# Designing a minibinder against Blc

The target is Blc, a bacterial outer membrane lipoprotein of the lipocalin family.

Target sequence: MKIYWFLLVFCFYGCTISLDGPEQPVKYVDLEKFMGKWYVIAFTPTFVDEGAENGIETYRLGEDGNIEIEYTFSIDGEFESHLQTGIVQPEPSNAKWRLKYNWLLSFDYYLIVEIDPEYEYTVIGVPDRSYVWVMSREKKMDEKLLVEILTRLKERGYDMEKIERMKFST

Starting design, a 72-residue minibinder: PPPLTPAERAAIEARMFALSEEQQSALDQLEDVSKNDGGSPAGKARAAQLRRELRLAGEAFRDLEDRLKAYQ

Folding the sequences together gives this model.
Amino acid sequence: MKIYWFLLVFCFYGCTISLDGPEQPVKYVDLEKFMGKWYVIAFTPTFVDEGAENGIETYRLGEDGNIEIEYTFSIDGEFESHLQTGIVQPEPSNAKWRLKYNWLLSFDYYLIVEIDPEYEYTVIGVPDRSYVWVMSREKKMDEKLLVEILTRLKERGYDMEKIERMKFST
Amino acid sequence: PPPLTPAERAAIEARMFALSEEQQSALDQLEDVSKNDGGSPAGKARAAQLRRELRLAGEAFRDLEDRLKAYQ
Repeated sequence: MKIYWFLLVFCFYGCTISLDGPEQPVKYVDLEKFMGKWYVIAFTPTFVDEGAENGIETYRLGEDGNIEIEYTFSIDGEFESHLQTGIVQPEPSNAKWRLKYNWLLSFDYYLIVEIDPEYEYTVIGVPDRSYVWVMSREKKMDEKLLVEILTRLKERGYDMEKIERMKFST
Repeated sequence: PPPLTPAERAAIEARMFALSEEQQSALDQLEDVSKNDGGSPAGKARAAQLRRELRLAGEAFRDLEDRLKAYQ
């Protein structure tokens, strides 16, 4: 009977993260082509994935139109898995998602800021440019291409000192 | 499968809420460890424990969410 009051409490507690900033998503993403496995090539660590190796993001379209997200990695040889839901925002790009763990905890907007025309690589950012993920369909990315992507990120205003390259086990 | 009774649905939702609180608590503690003790062996061990708790709570939440969705 107190559901409405509690939903207001959720908003206060779950909305502590800024949703504003200068970053802009690409104009259009084909969500079906975007689904599947993405290897993290370079990223800004959070307090959750500091020291991560073997980072993989896997996306699936759910029946409700939401994106089911699994982010897996290992830290010191221990397997990690984090499940999230991406709620595609009501605008024509498909490139802006609100991330949720559960009923109480939401994160920043997830912005697809670069997408390869062949869907071989992508760059994911957040509105204030505090975090970025460079991802590829393959565990390795051509070094010249990666340097070009990182150069564009520097020009956009990302803090290059915070970006780390992902290590993959052989 | 038979539909969930109101009492069964309420019990599932109460558990999902408790799991959400567990995830929030684990994330808050993990942030604190990262800021204050992240480099030490004790800090790394605690961070690993908190990440396991976060993962297990997240998996349990998703399983219950799927049960609610299967109610048709």

The site spans strands and loops. The binder's first helix lies along the target's Tyr101 to Leu105 stretch and reaches Phe47, Val48 and Glu50, while its second mainly follows target residues Ile75 to Gln84.

All structures and binding outcomes here are computed, not measured. Every substitution is in the binder, and each variant is compared with the baseline, the best design up to that point.

## 1. Phe17Ile, Arg51Lys and Phe61Val

Phe17 packs against target Trp103 and Leu104, and Phe61 against target Asn102 and Trp103. Arg51 touches target Ile75 and forms a salt bridge with Glu80. In this variant, the predicted interaction is greatly weakened. No reliable pose emerges, and the loss cannot be assigned to one substitution.

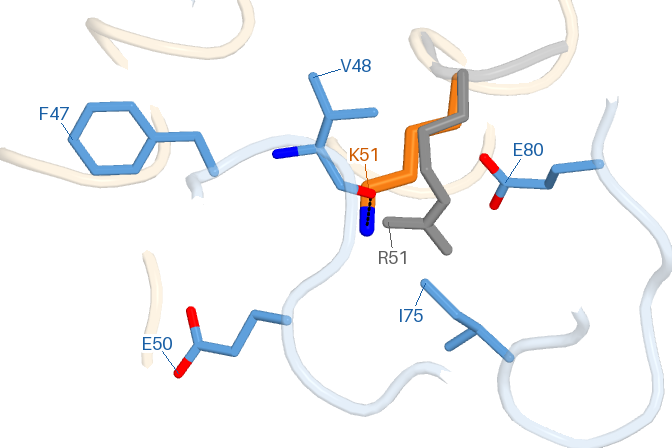
Arg51Lys near target Ile75 and Glu80, with the old side chain gray, the new one orange and target residues blue. Throughout, dashed lines are the polar contacts of just the one model drawn; the description keeps to bonds found in a majority of the models.

## 2. Arg51Tyr

This substitution alone replaces the arginine that meets target Ile75 and Glu80. The variant should bind far less tightly than the baseline, and its placement is uncertain. Tyrosine is neutral and rigid, so it probably cannot replace arginine's reach and charge pairing with Glu80.

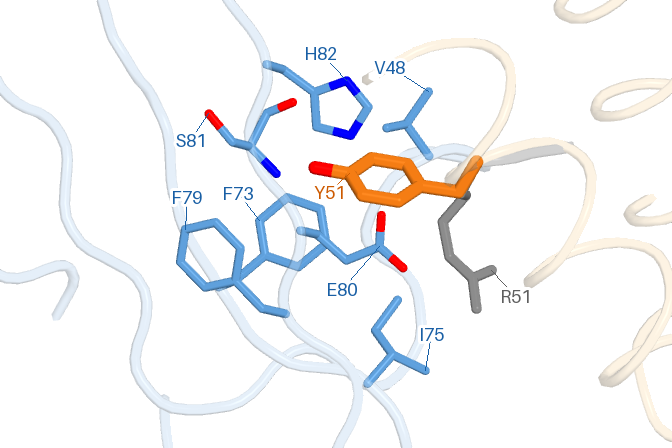
Arg51Tyr laid onto the baseline pose, near target Ile75, Glu80 and His82.

## 3. Glu21Leu, Ser34Arg and Arg52Glu

Glu21 rests on target Leu104, Ser34 hydrogen-bonds to target Glu50, and Arg52 pairs with target Glu78. Placed in the baseline, these substitutions shift predicted binding very unfavorably, leaving no dependable pose. Repulsion between the new Glu52 and target Glu78 is plausible, but is not tested separately.

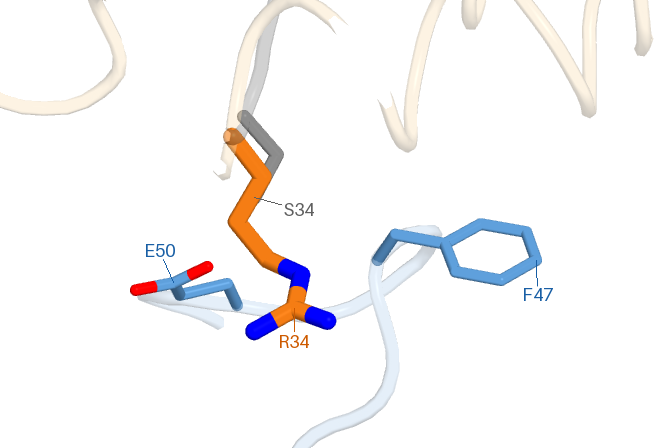
Ser34Arg beside target Phe47 and Glu50.

## 4. Ser34Ala

This removes the helix 1 hydroxyl that bonds to target Glu50. Ser34Ala is likely a wash, and the baseline stays. Alanine only grazes target Phe47, while binder Leu27 gains contact with that ring. The hydrogen bond appears dispensable, perhaps because water can satisfy the glutamate equally well.

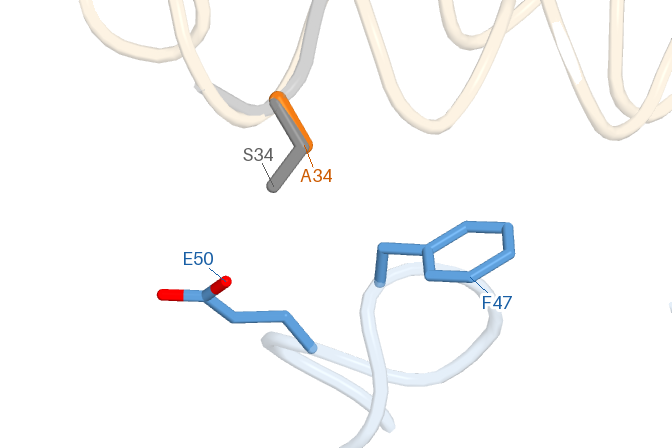
Ser34Ala beside target Phe47 and Glu50.

## 5. Ser20Val, Gln24Ile and Arg55Tyr

Ser20 sits against target Asn102 and Leu104, Gln24 against target Leu105, and Arg55 against target Ser81. In this variant, the modelled interaction is much weaker, with no trustworthy pose. Valine may crowd the space serine occupies, or Arg55's charge may be missed; the result cannot separate these possibilities.

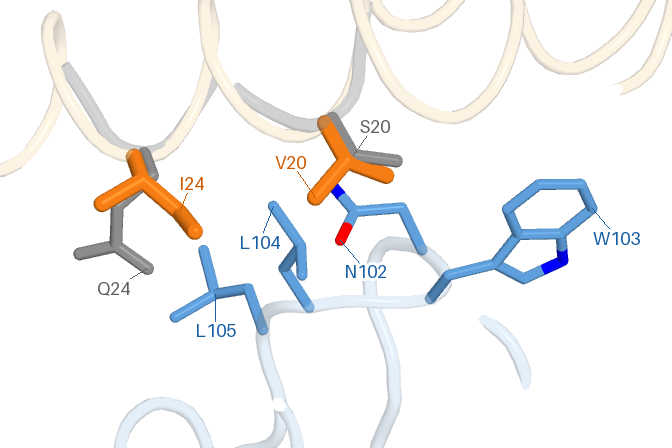
Gln24Ile and Ser20Val laid onto the baseline pose, along target Asn102 to Leu105.

## 6. Leu27Ala and Ala48Val

Leu27 packs against target Tyr101 and Leu105, whereas Ala48 scarcely reaches target Glu78. The variant should bind much less tightly than the baseline. Its position on the target is unresolved. Trimming leucine could leave a hydrophobic gap, although the valine may also contribute.

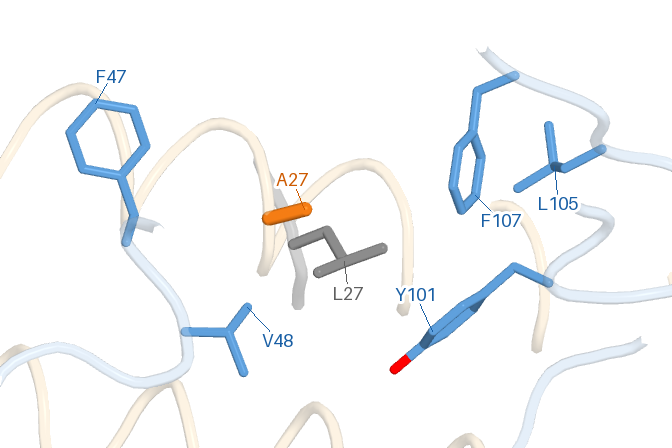
Leu27Ala among target Phe47, Val48, Tyr101 and Leu105.

## 7. Ala48His

Here a ring replaces the helix 2 methyl group that brushes target Glu78. Ala48His leaves predicted binding about where it was and is not kept. Histidine packs against Glu78, but binder Arg52 loses its salt bridge to the same residue, so the gain and loss may cancel.

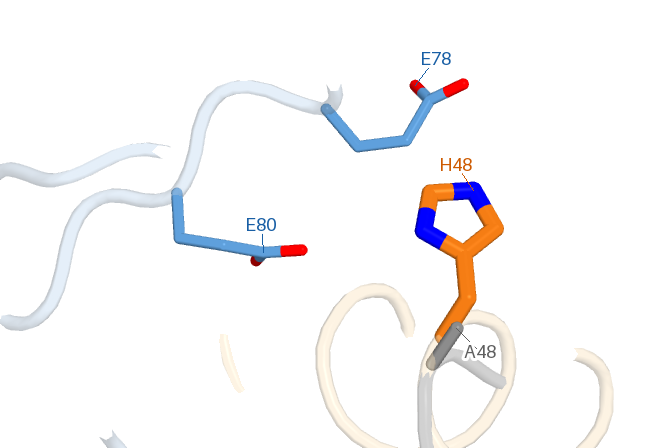
Ala48His near target Glu78 and Glu80.

## 8. Glu21Lys and Gln23Arg

Glu21 touches target Leu104, and Gln23 packs against and hydrogen-bonds to target Asn102. The pair is likely a major setback, and yields no credible pose. Both introduce long, positive side chains beside a largely hydrophobic loop, which may suit them poorly.

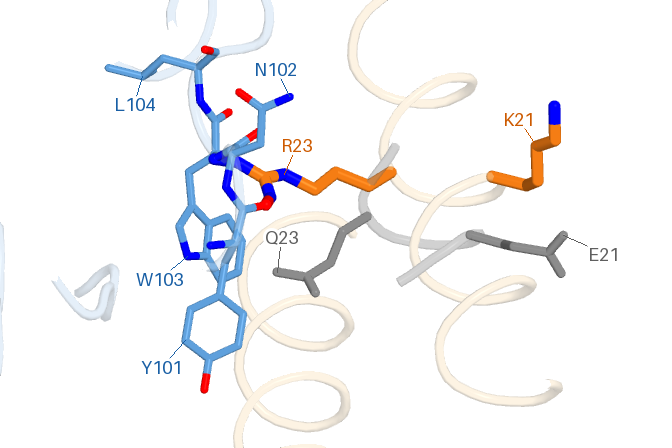
Gln23Arg and Glu21Lys along target Tyr101 to Leu104.

## 9. Glu21Leu and Arg62Phe

Glu21 lies on target Leu104, while Arg62 contacts target Leu83 and hydrogen-bonds to the Gln84 backbone. In this variant, the predicted interaction is strengthened, and it becomes the baseline.

Leu21 keeps the Leu104 contact, Phe62 packs against target Leu83, Gln84 and Tyr101, and binder Leu27 picks up target Phe47. Both substitutions put nonpolar groups where charges met nonpolar surface, which probably outweighs the lost hydrogen bond. Neither can be credited alone.

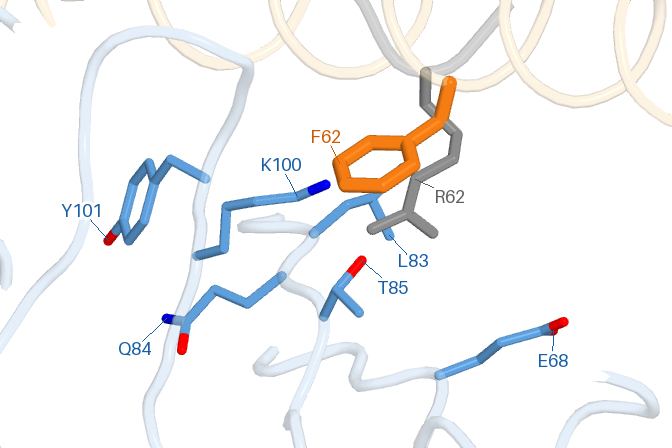
Arg62Phe among target Leu83, Gln84 and Tyr101.

## 10. Met16Val and Arg55Glu

Met16 rests against target Trp103, and Arg55 against target Ser81. The variant should bind far more weakly than the baseline, and no convincing pose is found. Valine may fall short of the tryptophan, and glutamate brings negative charge near target Glu80; either could be responsible.

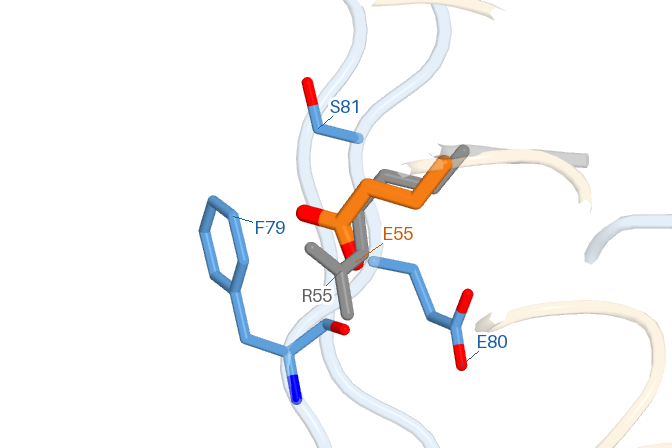
Arg55Glu laid onto the baseline pose, beside target Phe79, Glu80 and Ser81.

## 11. Glu59His

Glu59, on helix 2, makes only glancing contact with target Leu83. Glu59His, placed in the baseline, shifts predicted binding favorably and is carried forward.

Histidine hydrogen-bonds to the side chain and backbone of target Ser81 and packs against Leu83. Binder Arg55 also gains a salt bridge with target Glu80. The ring seems well suited to a strand offering polar and nonpolar partners together, and removing a negative charge near this acidic stretch may help.

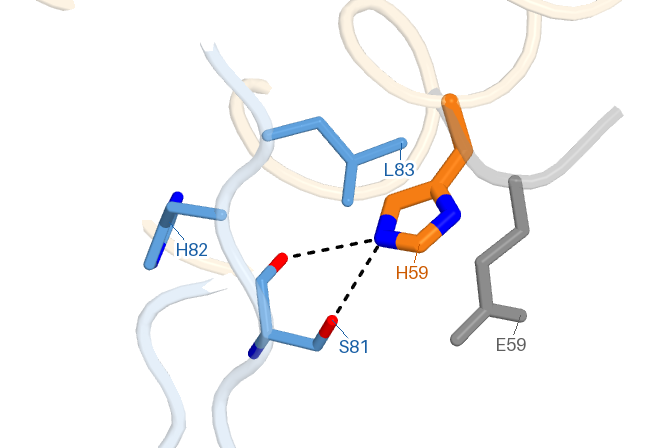
Glu59His beside target Ser81, His82 and Leu83.

## 12. Phe17Ile, Gln24Ile and Glu31Arg

In the current baseline, Phe17 touches target Trp103, Gln24 touches target Tyr13, and Glu31 touches target Phe47. The combination is likely an improvement in binding and becomes the baseline.

Ile17 and Arg31 keep their predecessors' partners, Ile24 packs against target Leu104 and Leu105, and binder Leu68 reaches target Trp103. Better hydrophobic packing is a reasonable explanation, though individual contributions are unknown. Phe17Ile and Gln24Ile also appeared in variants 1 and 5, so those losses probably arose from their companion substitutions or the earlier background.

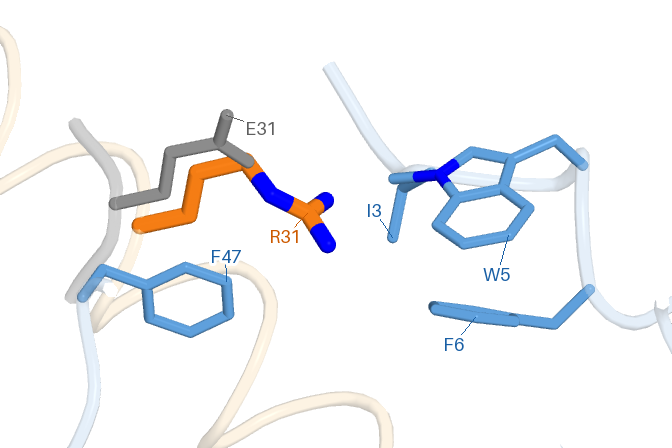
Glu31Arg with target Ile3, Trp5, Phe6 and Phe47.

## 13. Leu21Met, Gln23Asn and Ile24Leu

Leu21 contacts target Leu104, Gln23 contacts target Asn102, and Ile24 contacts target Leu104 and Leu105. In this variant, the computed interaction is sharply weakened.

Leu24 retains its partners, but Met21 hardly reaches Leu104 and Asn23 only skims target Tyr101 and Asn102. Binder Ser20 loses its hydrogen bond to the target Trp103 backbone, and binder Leu68 loses contact with that tryptophan. Together, these conservative changes appear to loosen a shape-sensitive fit.

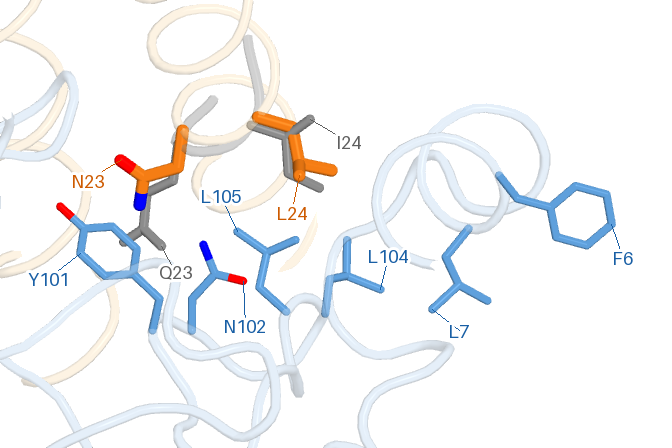
Ile24Leu and Gln23Asn near target Tyr101, Asn102, Leu104 and Leu105.

## 14. Ser20His and Leu27Tyr

Ser20 nestles against target Asn102 and Leu104 and bonds to the Trp103 backbone; Leu27 packs against target Phe47. The variant should bind far less tightly than the baseline.

The pose shifts. Tyr27 contacts target Phe47, Val48 and Leu104 and bonds to the Leu104 backbone, but His20 merely grazes target Tyr101. Binder Glu13, Leu21 and Gln23 lose their contacts with the target's Asn102 to Leu104 stretch. The added bulk probably displaces helix 1, costing more than tyrosine gains.

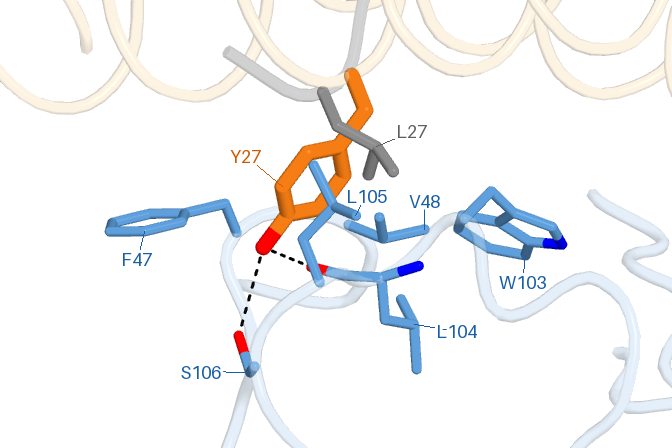
Leu27Tyr among target Phe47, Val48 and Leu104.

## 15. Phe61Trp

Phe61 packs against target Asn102 and Trp103. Phe61Trp leaves predicted binding essentially unchanged, and the baseline is retained. The larger ring also reaches target Lys100, but binder Ser20 loses its bond to the Trp103 backbone and binder Gln23 its packing against Asn102. Extra surface seems to be offset by a poorer fit nearby.

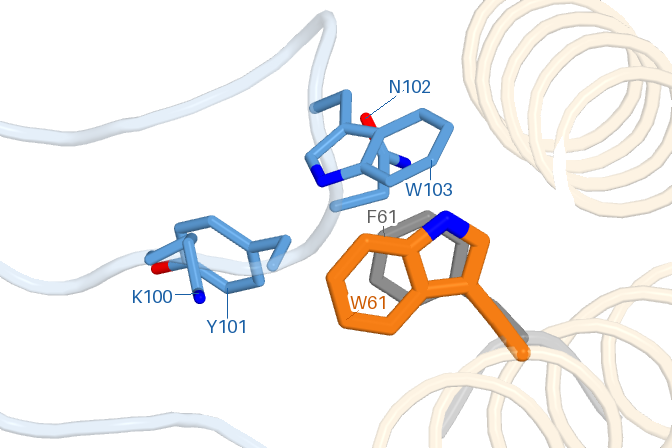
Phe61Trp beside target Lys100 to Trp103.

## 16. Gln23Leu and Leu30Lys

Gln23 lies against target Asn102, and Leu30 against target Phe47 and Val48. The pair is likely a severe setback, with no well-defined pose. One substitution removes a polar group beside asparagine and the other puts charge against a hydrophobic patch, so either may be a mismatch.

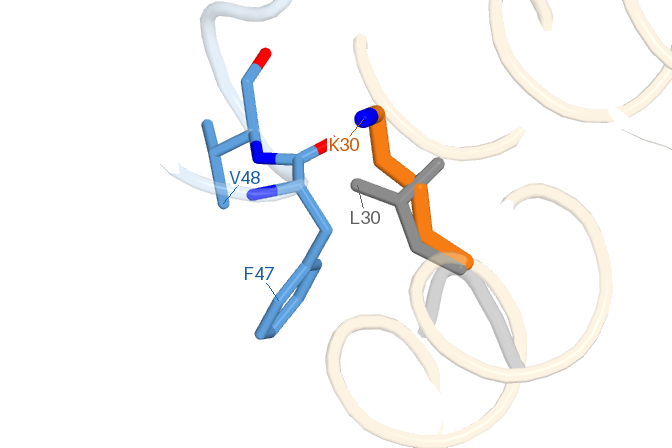
Leu30Lys laid onto the baseline pose, against target Phe47 and Val48.

## 17. Ser20Ala and His59Glu

Ser20 touches target Asn102 and Leu104 and bonds to the Trp103 backbone, while His59 bonds to target Ser81 and rests on Leu83. In this variant, the predicted interaction is greatly weakened.

Ala20 keeps its packing and bonds to Asn102 through its own backbone, but Glu59 loses the Ser81 bonds and scarcely meets Leu83. Binder Gln23 and Leu27 gain contact with target Tyr101 as binder Phe62 loses it. Reversing variant 11 probably explains part of the drop, though Ser20Ala may add to it.

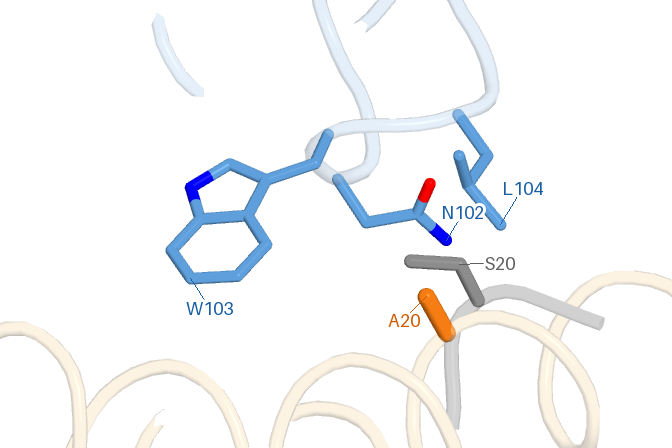
Ser20Ala beside target Asn102, Trp103 and Leu104.

## What this target wants from a binder

The best design is variant 12, which carries Phe17Ile, Glu21Leu, Gln24Ile, Glu31Arg, Glu59His and Arg62Phe. It is predicted to bind far better than the starting design, with a confidently modelled interface.

Final sequence: PPPLTPAERAAIEARMIALSLEQISALDQLRDVSKNDGGSPAGKARAAQLRRELRLAGHAFFDLEDRLKAYQ

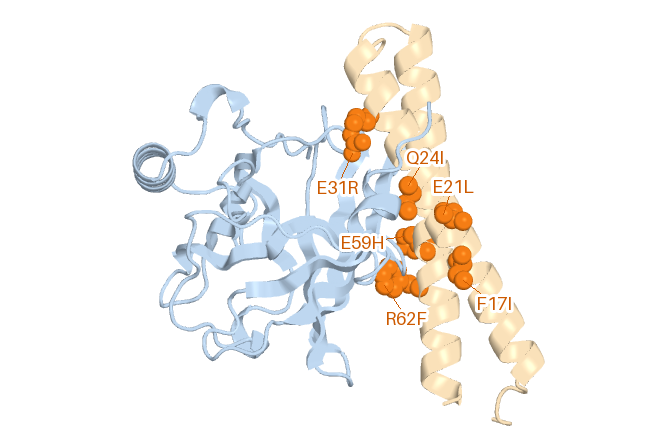
The final complex, with the target pale blue, the binder pale orange and side chains that differ from the start as orange spheres.

On helix 1, the predictions favor hydrophobic side chains of closely matched size: Met16, Ile17, Leu21 and Ile24 against target Trp103 to Leu105, and Leu27 and Leu30 against the target's Phe47 and Val48 patch. Binder Ser20 and Gln23 are best left in place, since every variant changing either fares much worse, although always alongside other substitutions.

On helix 2, they favor Arg51 and Arg55 facing target Glu80, His59 bonding to target Ser81, and aromatic rings at binder positions 61 and 62, by target Trp103 and Leu83 respectively. The evidence from single substitutions is clearest for Arg51 and His59. Binder Ser34Ala, Ala48His and Phe61Trp are each tolerated without predicted gain.

The predictions argue against tyrosine at binder position 51 and, more tentatively, against negative charge facing target Glu78 to Ser81, bulk at binder position 20, and lysine facing the target's hydrophobic patches.